Scientist: The target is a type II toxin-antitoxin system HigB family toxin from Bacteroidota: MVIITKGAIHEFVKKYPGAAGPLNDWFKKASQADWKSFASVKSTFNTVDAIGEDRYVFDIGGNNFRLIAMIHFTIRTLYIRAILTHKEYDALSRLKKLTAL

The starting nanobody, numbered sequentially like the target, is: QVQLVETGGGLVQAGGSLRLSCAASGNISGIDSMGWFRQAPGKQRELVAAIDRGGSTNYADSVKGRFTISRDNTKGSVYLQMNSLKPEDTAVYYCAALVRSSGGFFMLYWGRGTQVTVSS

The predicted pose of the binder on its target:
Amino acid sequence: MVIITKGAIHEFVKKYPGAAGPLNDWFKKASQADWKSFASVKSTFNTVDAIGEDRYVFDIGGNNFRLIAMIHFTIRTLYIRAILTHKEYDALSRLKKLTAL
Amino acid sequence: QVQLVETGGGLVQAGGSLRLSCAASGNISGIDSMGWFRQAPGKQRELVAAIDRGGSTNYADSVKGRFTISRDNTKGSVYLQMNSLKPEDTAVYYCAALVRSSGGFFMLYWGRGTQVTVSS
Repeated sequence: MVIITKGAIHEFVKKYPGAAGPLNDWFKKASQADWKSFASVKSTFNTVDAIGEDRYVFDIGGNNFRLIAMIHFTIRTLYIRAILTHKEYDALSRLKKLTAL
Repeated sequence: QVQLVETGGGLVQAGGSLRLSCAASGNISGIDSMGWFRQAPGKQRELVAAIDRGGSTNYADSVKGRFTISRDNTKGSVYLQMNSLKPEDTAVYYCAALVRSSGGFFMLYWGRGTQVTVSS
């Protein structure tokens, strides 16, 4: 997949250095993948969920972090929309903001 | 890179009022939503109130009818009017901002917090 962009990972890791290993592993696997559907994504990352509006949430570092991506399968492109702690994700979920990201 | 600074915390008697202010600085043009969270000793940080760019508000049930959130989009400021304060409102209050970067991704930014202590 084409990933737009690794800059989001660099910004988040400045605040949360412990996310570097898990996020770099996610980036490597997602960059090497050729996903055609949500089922393909789930084959690479079995804990991924669809949250609507072409948005998907990935578990990063177990239960510590969440990455929200918009995926356009037809052009093989993934947009990183947000990277959050678990608690930040829950807060935005209660505010119904996840699909606006 | 947004910095948030809370002011207006302090000691107040039960039934009293406080007004919290939060000023954003740095790259504030990307601020989408702002809000207040609080954390009491030994408890998890919880949402108090949030307001989006369009003025839509959300409140925790425990503060509805007592607290009012407002914002000044031109200043990147958010305010919390706290009325009818109770001892259980005692916490560190944190300002938060959801910010869209120039790259189009979102991050959540936090202030250092301001102590609110409500005495009986």

Colleague: All structures and binding outcomes here are computed predictions, not measurements.

Scientist: In the binder's CDR3, L98 touches target L92 and L101, and R100 sits near the like-charged target R81. F105 touches target A8, E11 and R81, while F106 meets target L101 and pairs backbones with R81. Is binding preserved in L98V/R100S/F105N/F106Y?

Colleague: No, predicted binding is greatly reduced, and no reliable pose emerges. Shrinking L98 and making F105 polar may cost more than removing the charge repulsion gains.

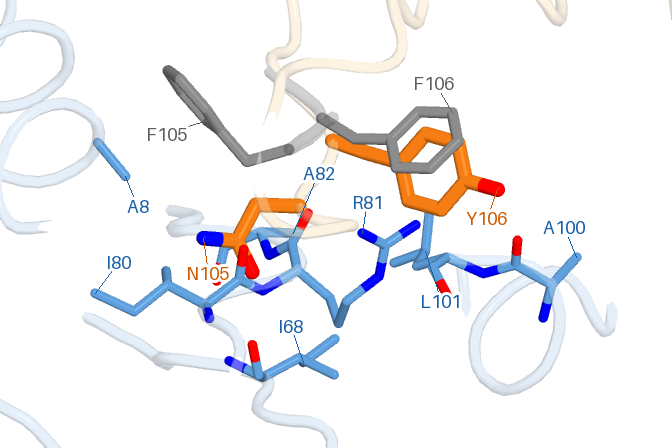
Binder edits F106Y/F105N are laid onto the earlier pose near target A8, R81 and L101, with old side chains gray, new ones orange and target residues blue. Here and below, any dashes link polar atoms that lie close in one sampled model; only those that persist from model to model count as bonds in the text.

Scientist: L98T/F105Y/F106I/M107A revisits three of those positions and adds CDR3's M107, which rests against target E11, F12 and K15. Is it stronger, weaker or unchanged?

Colleague: Weaker, by prediction. The binder docks differently: T98 meets target I75, Y105 hydrogen-bonds to target Q32, I106 touches target V2 and R76, and A107 grazes V2. Trimming several hydrophobic side chains probably undermines the original fit.

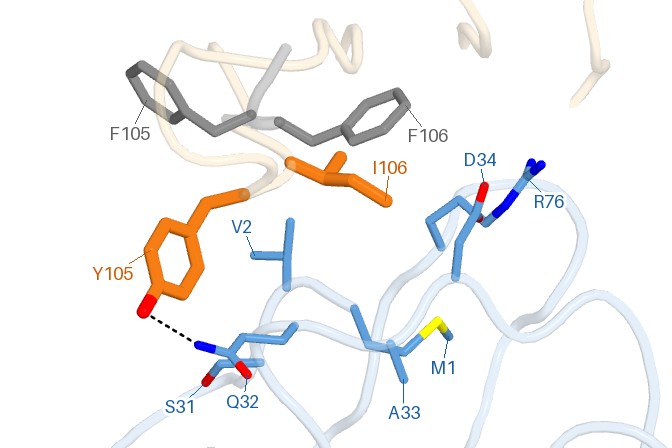
F106I/F105Y appears near target V2, Q32 and R76, with the old binder laid onto the new pose.

Scientist: In CDR1, D32 forms a salt bridge and S33 a hydrogen bond with target K97. CDR2's N58 touches target L95, and F106 touches target L101. Does D32Y/S33G/N58D/F106M sacrifice binding strength?

Colleague: Yes, predicted strength falls. Y32 lies against target A100, G33 has no stable partner, and D58 only brushes target R94 and L95. M106 keeps the phenylalanine's contacts, so losing both bonds to the lysine is a plausible cause.

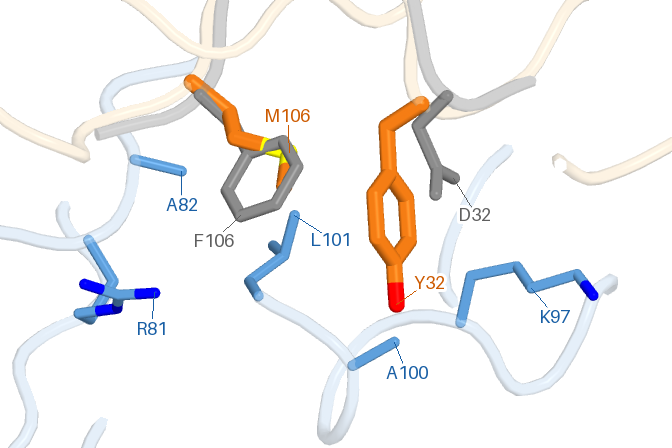
F106M/D32Y is shown with target R81, K97, A100 and L101.

Scientist: Does D32G/F106M, changing just those partners of target K97 and L101, reduce affinity?

Colleague: Yes, modelled affinity drops sharply. M106 again keeps its contacts, but G32 holds nothing and the unedited S33 loses target K97. Glycine may loosen CDR1 besides removing its charge, though methionine could share the blame.

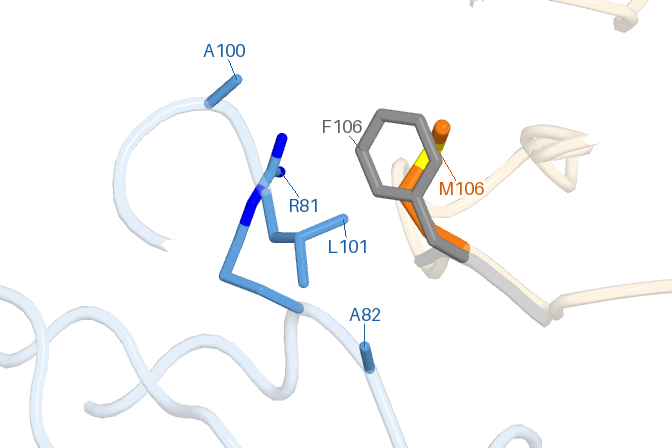
F106M is shown with target R81, A82 and L101.

Scientist: N58P/L98Y/F106M/Y109W changes residues touching target L95, L92 and L101, plus CDR3's Y109, which grazes target K15. Does binding get worse or better?

Colleague: Much worse, the prediction says, with no dependable pose. Proline may distort the CDR2 strand, or the larger rings may crowd the interface.

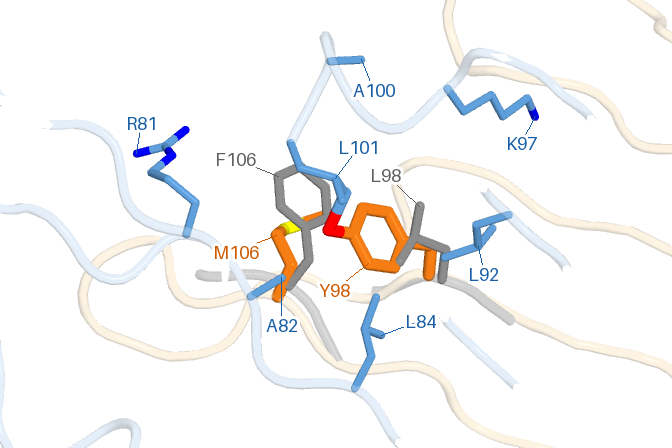
F106M/L98Y is shown with target R81, L92 and L101.

Scientist: CDR2's A50 touches target L95, and F105 touches target A8, E11 and R81. CDR3's L108 meets target E88, its backbone bonding to target K15. Evaluate A50Y/F105L/L108Y: better, worse or equivalent?

Colleague: A better predicted binder, so it becomes the best design so far. Y50 spans target L95 and K97, L105 touches target A8, E11, A82 and I83, and Y108 adds target L92. Binder D52 takes over target K97 from D32 and S33, and S101 bonds to target E11, though G104 loses its bond to target R81. Broader packing may explain the gain, but no single edit can claim it.

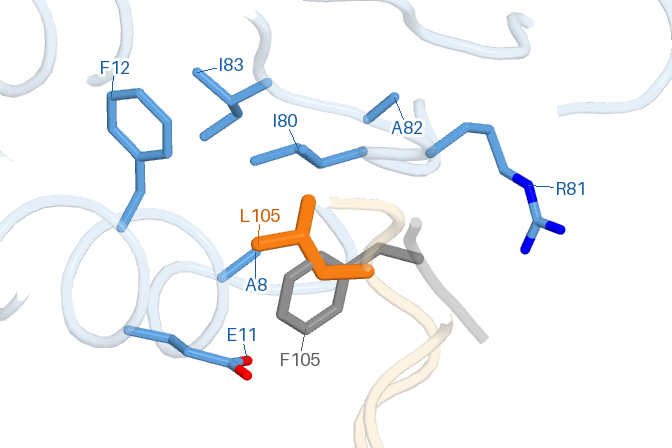
F105L is shown with target A8, E11, A82 and I83.

Scientist: From that design, L105Q/Y108R replaces the leucine beside target A8 and I83 and the tyrosine against target E88 and L92. Is binding preserved?

Colleague: No, it is predicted to fall steeply, without a trustworthy pose. Arginine could in principle pair with target E88, but these positions seem to need nonpolar surface more.

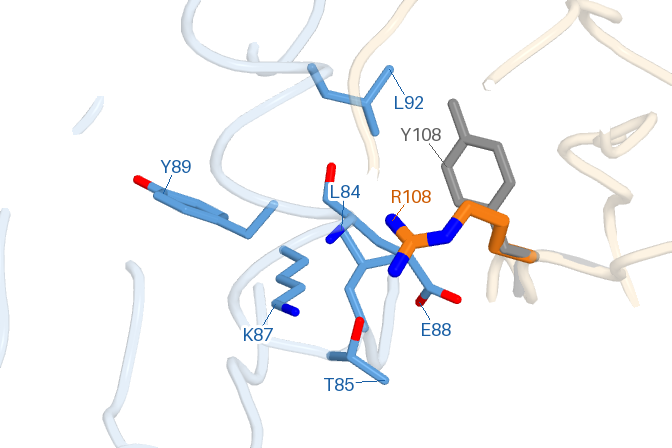
Y108R is laid onto the earlier pose near target L84, E88 and L92.

Scientist: Y50F/R100F/Y108W/Y109I alters the tyrosines touching target L95 and K97, E88 and L92, and K15, respectively, plus the arginine near target R81. Stronger, weaker or no change?

Colleague: Far weaker in the prediction. With no convincing pose, contacts cannot explain why, but extra hydrophobicity alone appears insufficient.

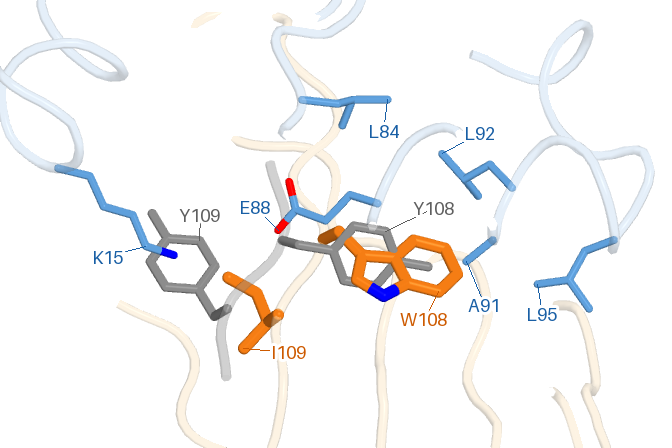
Y108W/Y109I is shown with target K15, E88 and L92.

Scientist: N58 still touches target L95, while Y108 contacts target K15, E88 and L92. Does N58D/Y108V sacrifice strength?

Colleague: No, predicted strength improves, and both edits carry forward. D58 keeps target L95, V108 retains only target E88, and binder M107 gains target E11. Those contacts hardly explain the gain, though aspartate may suit the positive charge around target R94.

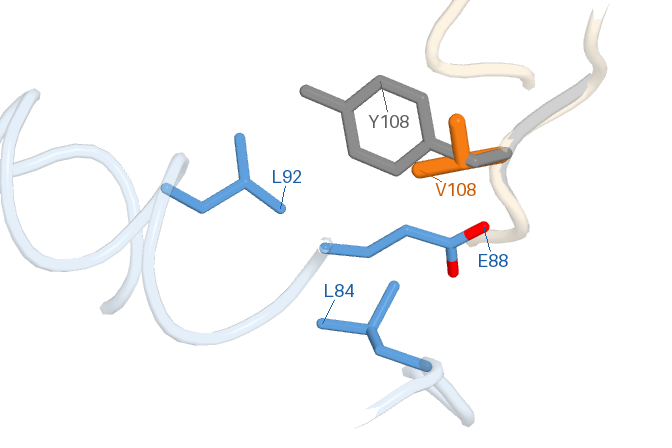
Y108V is shown with target L84, E88 and L92.

Scientist: Now L105 sits by target A8 and I83, V108 against target E88, and Y109 against target K15. Does L105F/V108Y/Y109H reduce affinity?

Colleague: Yes, computed affinity decreases. F105 adds target I80, Y108 reaches target L84 and L92 and regains the K15 backbone bond, and H109 only skims K15. However, binder L98 loses target L92 and L101, and S101 loses target E11. The bulkier combination may displace its neighbors.

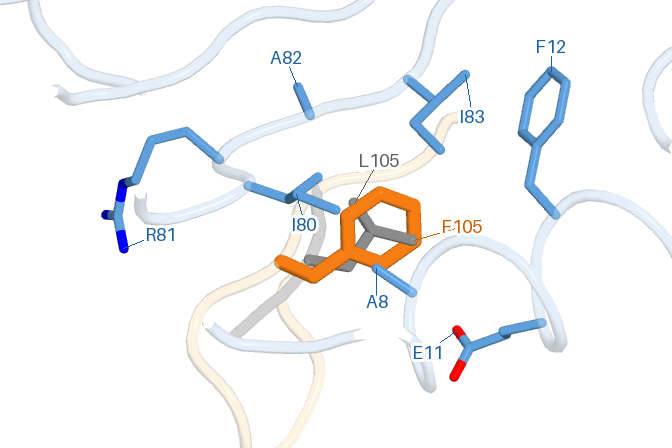
L105F is shown with target A8, I80 and I83.

Scientist: Y50A/S56G/L105F/Y109H repeats two of those edits. It also changes CDR2's Y50, on target L95, and S56, which has no lasting contact. Is binding worse or better?

Colleague: Better, as modelled, making this the best design so far. A50 keeps target L95 and G56 grazes it, F105 adds target I80, and H109 hydrogen-bonds to target K15. Binder D32 gains a salt bridge to target K96. Since L105F/Y109H also appears in the previous variant, its value probably depends on the surrounding residues.

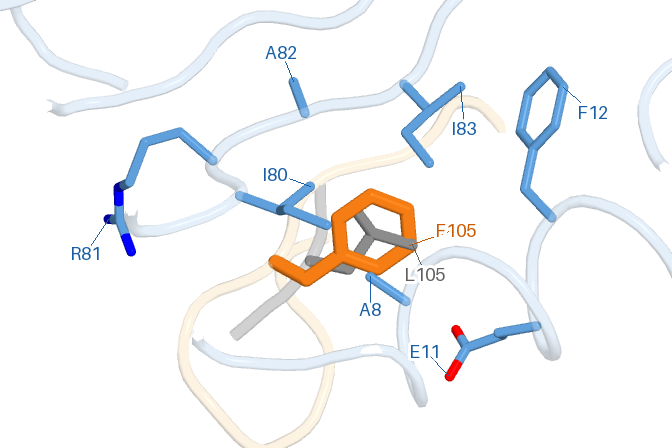
L105F is shown with target A8, E11, I80 and A82.

Scientist: With D32 salt-bridged and S33 hydrogen-bonded to target K96, how does D32M/S33A rate: better, worse or equivalent?

Colleague: A far worse predicted binder. Neither new residue holds the target, and a salt bridge from binder D52 to target K97 does not compensate. This suggests that CDR1's polar pair matters, although the two contributions are not separated.

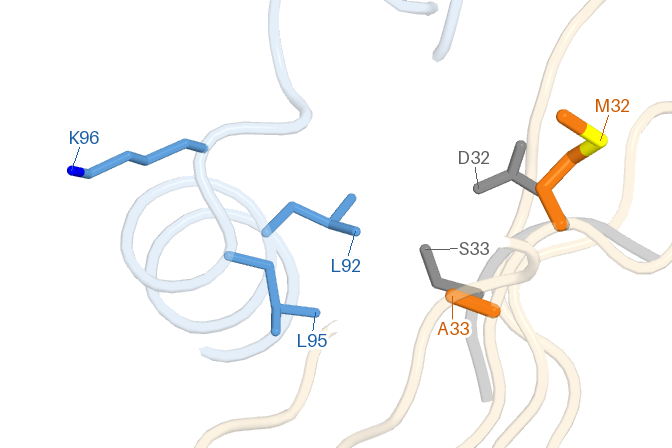
S33A/D32M is shown with target L92, L95 and K96.

Scientist: D58 now touches target L95 and salt-bridges target R94. M107 lies on target E11, F12 and K15, and V108 on target E88. Does D58H/M107K/V108L preserve binding?

Colleague: No, predicted binding declines and the binder relocates. H58 meets target V2, L108 meets target H72 and Y79, and K107 has no steady partner. Losing the salt bridge and placing lysine near target K15 may disfavor the original site.

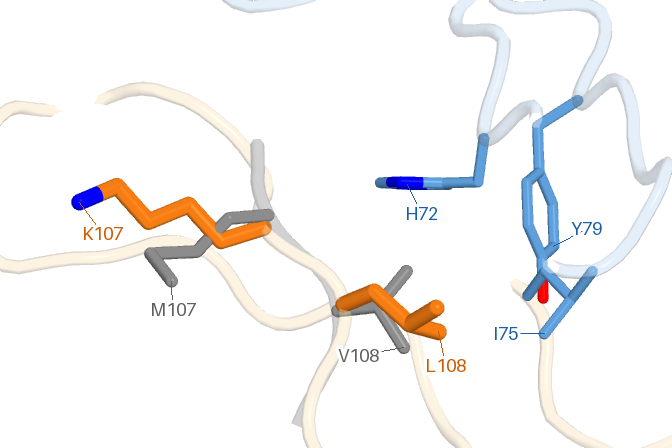
V108L/M107K appears near target H72, I75 and Y79, with the old binder laid onto the new pose.

Scientist: G56 brushes target L95, and D58 pairs with target R94. F106 bonds backbone to backbone with target R81 and I83 and rests on A82 and L101. Where does G56I/D58G/F106L fall: stronger, weaker or unchanged?

Colleague: Much weaker by prediction, with no reliable placement. Removing both a charge pair and an aromatic ring could loosen two separate parts of the interface.

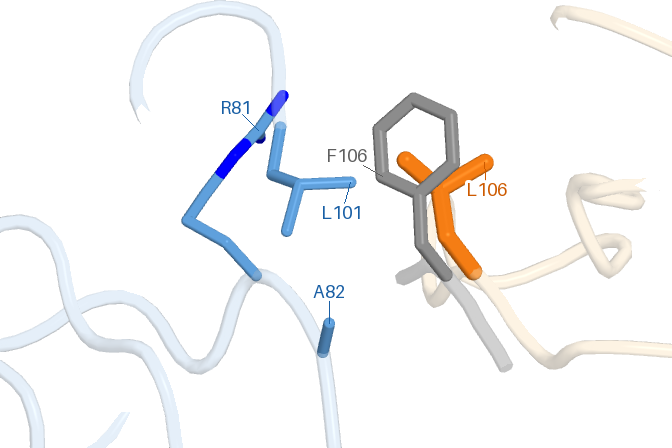
F106L is shown with target R81, A82 and L101.

Scientist: In CDR2, A50 touches target L95 and D52 touches target L95 and K96, while CDR3's F106 lies along the target strand. Does A50G/D52G/F106Y cost strength?

Colleague: Yes, a great deal of predicted strength. The pose shifts, leaving both glycines just grazing target L98. Y106 keeps the backbone bond to target R81 but now leans on target K96, which loses its salt bridge to binder D32. Framework contacts with target K87 and A91 also vanish. The glycines may remove support, or the added hydroxyl may fit poorly.

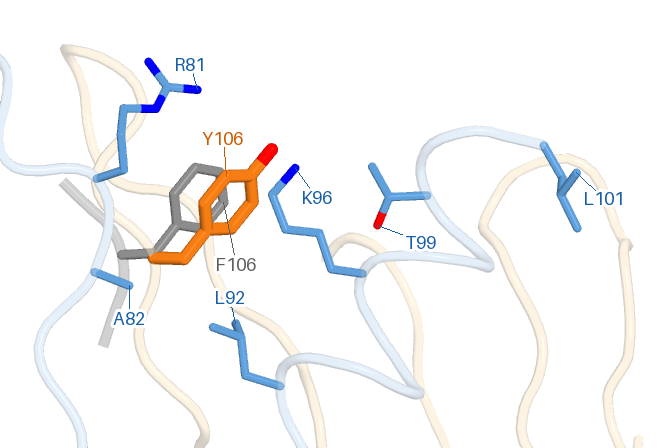
F106Y is shown with target R81, K96 and L101.

Scientist: D32Q/D58H/F106P replaces the partners of target K96, R94 and the R81 backbone. Does it lower affinity?

Colleague: Yes, expected affinity falls greatly, and the pose is uncertain. Proline has no backbone NH to donate, so it probably disrupts strand pairing just as both acidic partners disappear.

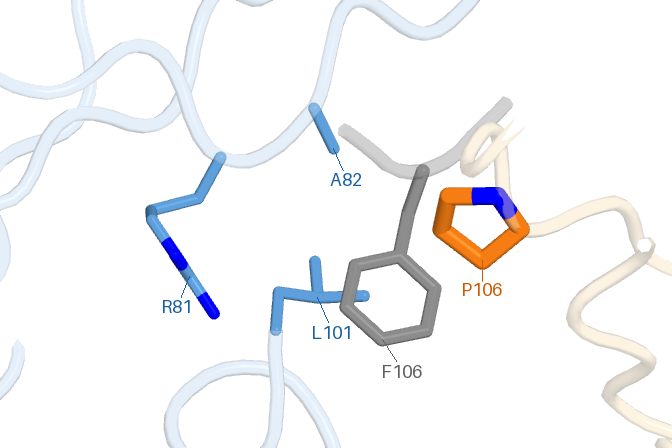
F106P is shown with target R81, A82 and L101.

Scientist: In CDR3, G104's backbone bonds to target R81, and F105 nestles among target A8, E11, I80, A82 and I83. Does G104S/F105I make binding worse or better?

Colleague: Far worse, in the model. S104 loses the bond and only brushes target R81, while I105 touches target A8, I80 and R81. Glycine may permit a backbone shape that serine resists, and branched isoleucine may fill the pocket less well.

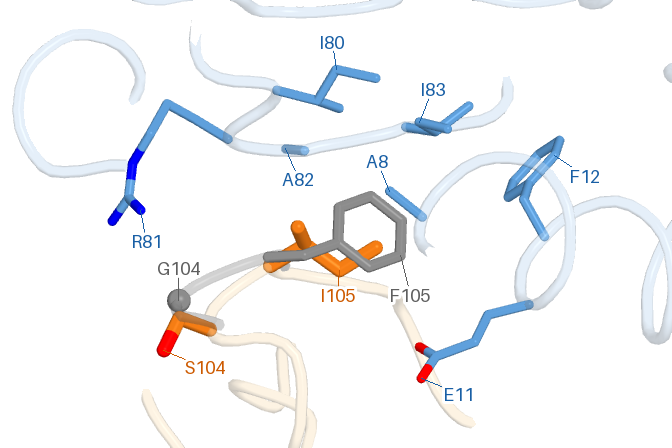
F105I/G104S is shown with target A8, I80, R81 and I83.

Scientist: Evaluate D32N/F106P, at the salt bridge to target K96 and the backbone pairing with target R81 and I83: better, worse or equivalent?

Colleague: A much worse binder is predicted, with no credible pose even though binder D58 remains. Asparagine keeps aspartate's shape without its charge, and proline again probably interrupts the pairing.

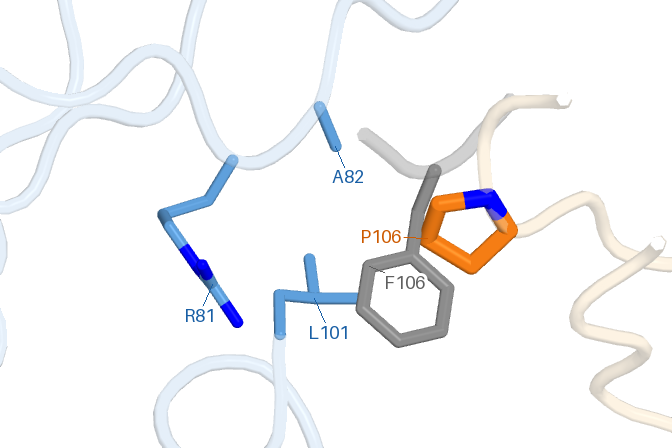
F106P appears beside target R81, A82 and L101.

Scientist: D58 salt-bridges target R94, the backbone of CDR2's Y59 bonds to that same arginine, and F106 covers target A82 and L101. Is binding preserved with D58W/Y59L/F106D?

Colleague: No, predicted binding is greatly reduced. In a different pose, W58 touches target V2, L59 has no stable contact, and D106 touches target M70 and salt-bridges target R55. Aspartate probably suits the original nonpolar patch poorly, and tryptophan cannot replace the charge pair.

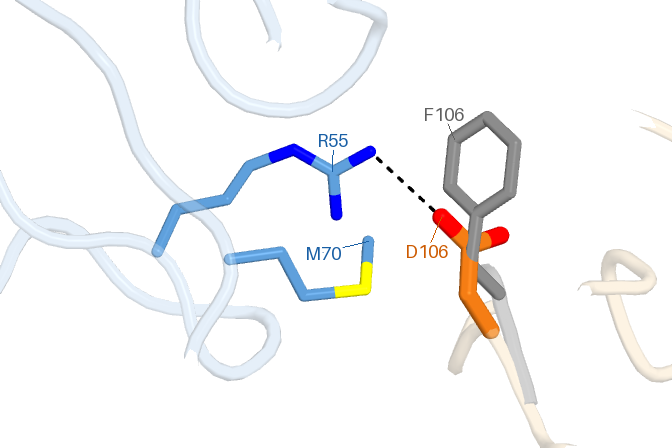
F106D appears near target R55 and M70, with the old binder laid onto the new pose.

Scientist: Which design is best overall?

Colleague: The one produced by Y50A/S56G/L105F/Y109H, which has a confidently modelled interface and is predicted to bind far better than the start. Binder positions 50 and 105 have reverted, leaving S56G/N58D/L108V/Y109H as the net edits: QVQLVETGGGLVQAGGSLRLSCAASGNISGIDSMGWFRQAPGKQRELVAAIDRGGGTDYADSVKGRFTISRDNTKGSVYLQMNSLKPEDTAVYYCAALVRSSGGFFMVHWGRGTQVTVSS

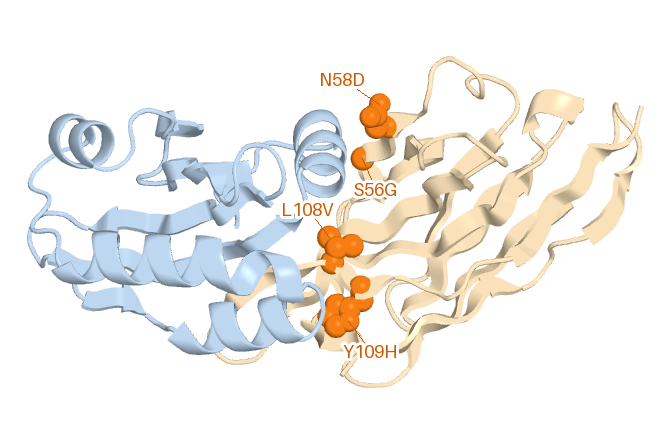
The whole final complex shows the target in pale blue, the binder in pale orange, and side chains differing from the start as orange spheres.

Scientist: What does this target want from a binder?

Colleague: The predictions favor a CDR3 that pairs with the target strand at R81 and I83 and covers the nonpolar surface beside it. On the binder, that means glycine at 104, phenylalanine or leucine at 105, phenylalanine at 106, and hydrophobic L98 and M107. Compact V108 fits against target E88, and H109 offers target K15 a hydrogen bond.

Along the target's helix and following loop, they favor acidic binder residues at 58 and 32 for target R94 and K96, supported by S33's hydrogen bond. Binder A50 and D52 cover target L95. In the framework, F37 and L47 meet target A91, while Q44 and W110 bond to target K87 and E88.

They disfavor removing those acids, putting strongly polar side chains in CDR3's hydrophobic stretch, and placing proline where the backbones pair. Every variant replacing binder F106 fares worse, but because edits always come in groups, these preferences for individual positions remain inferences.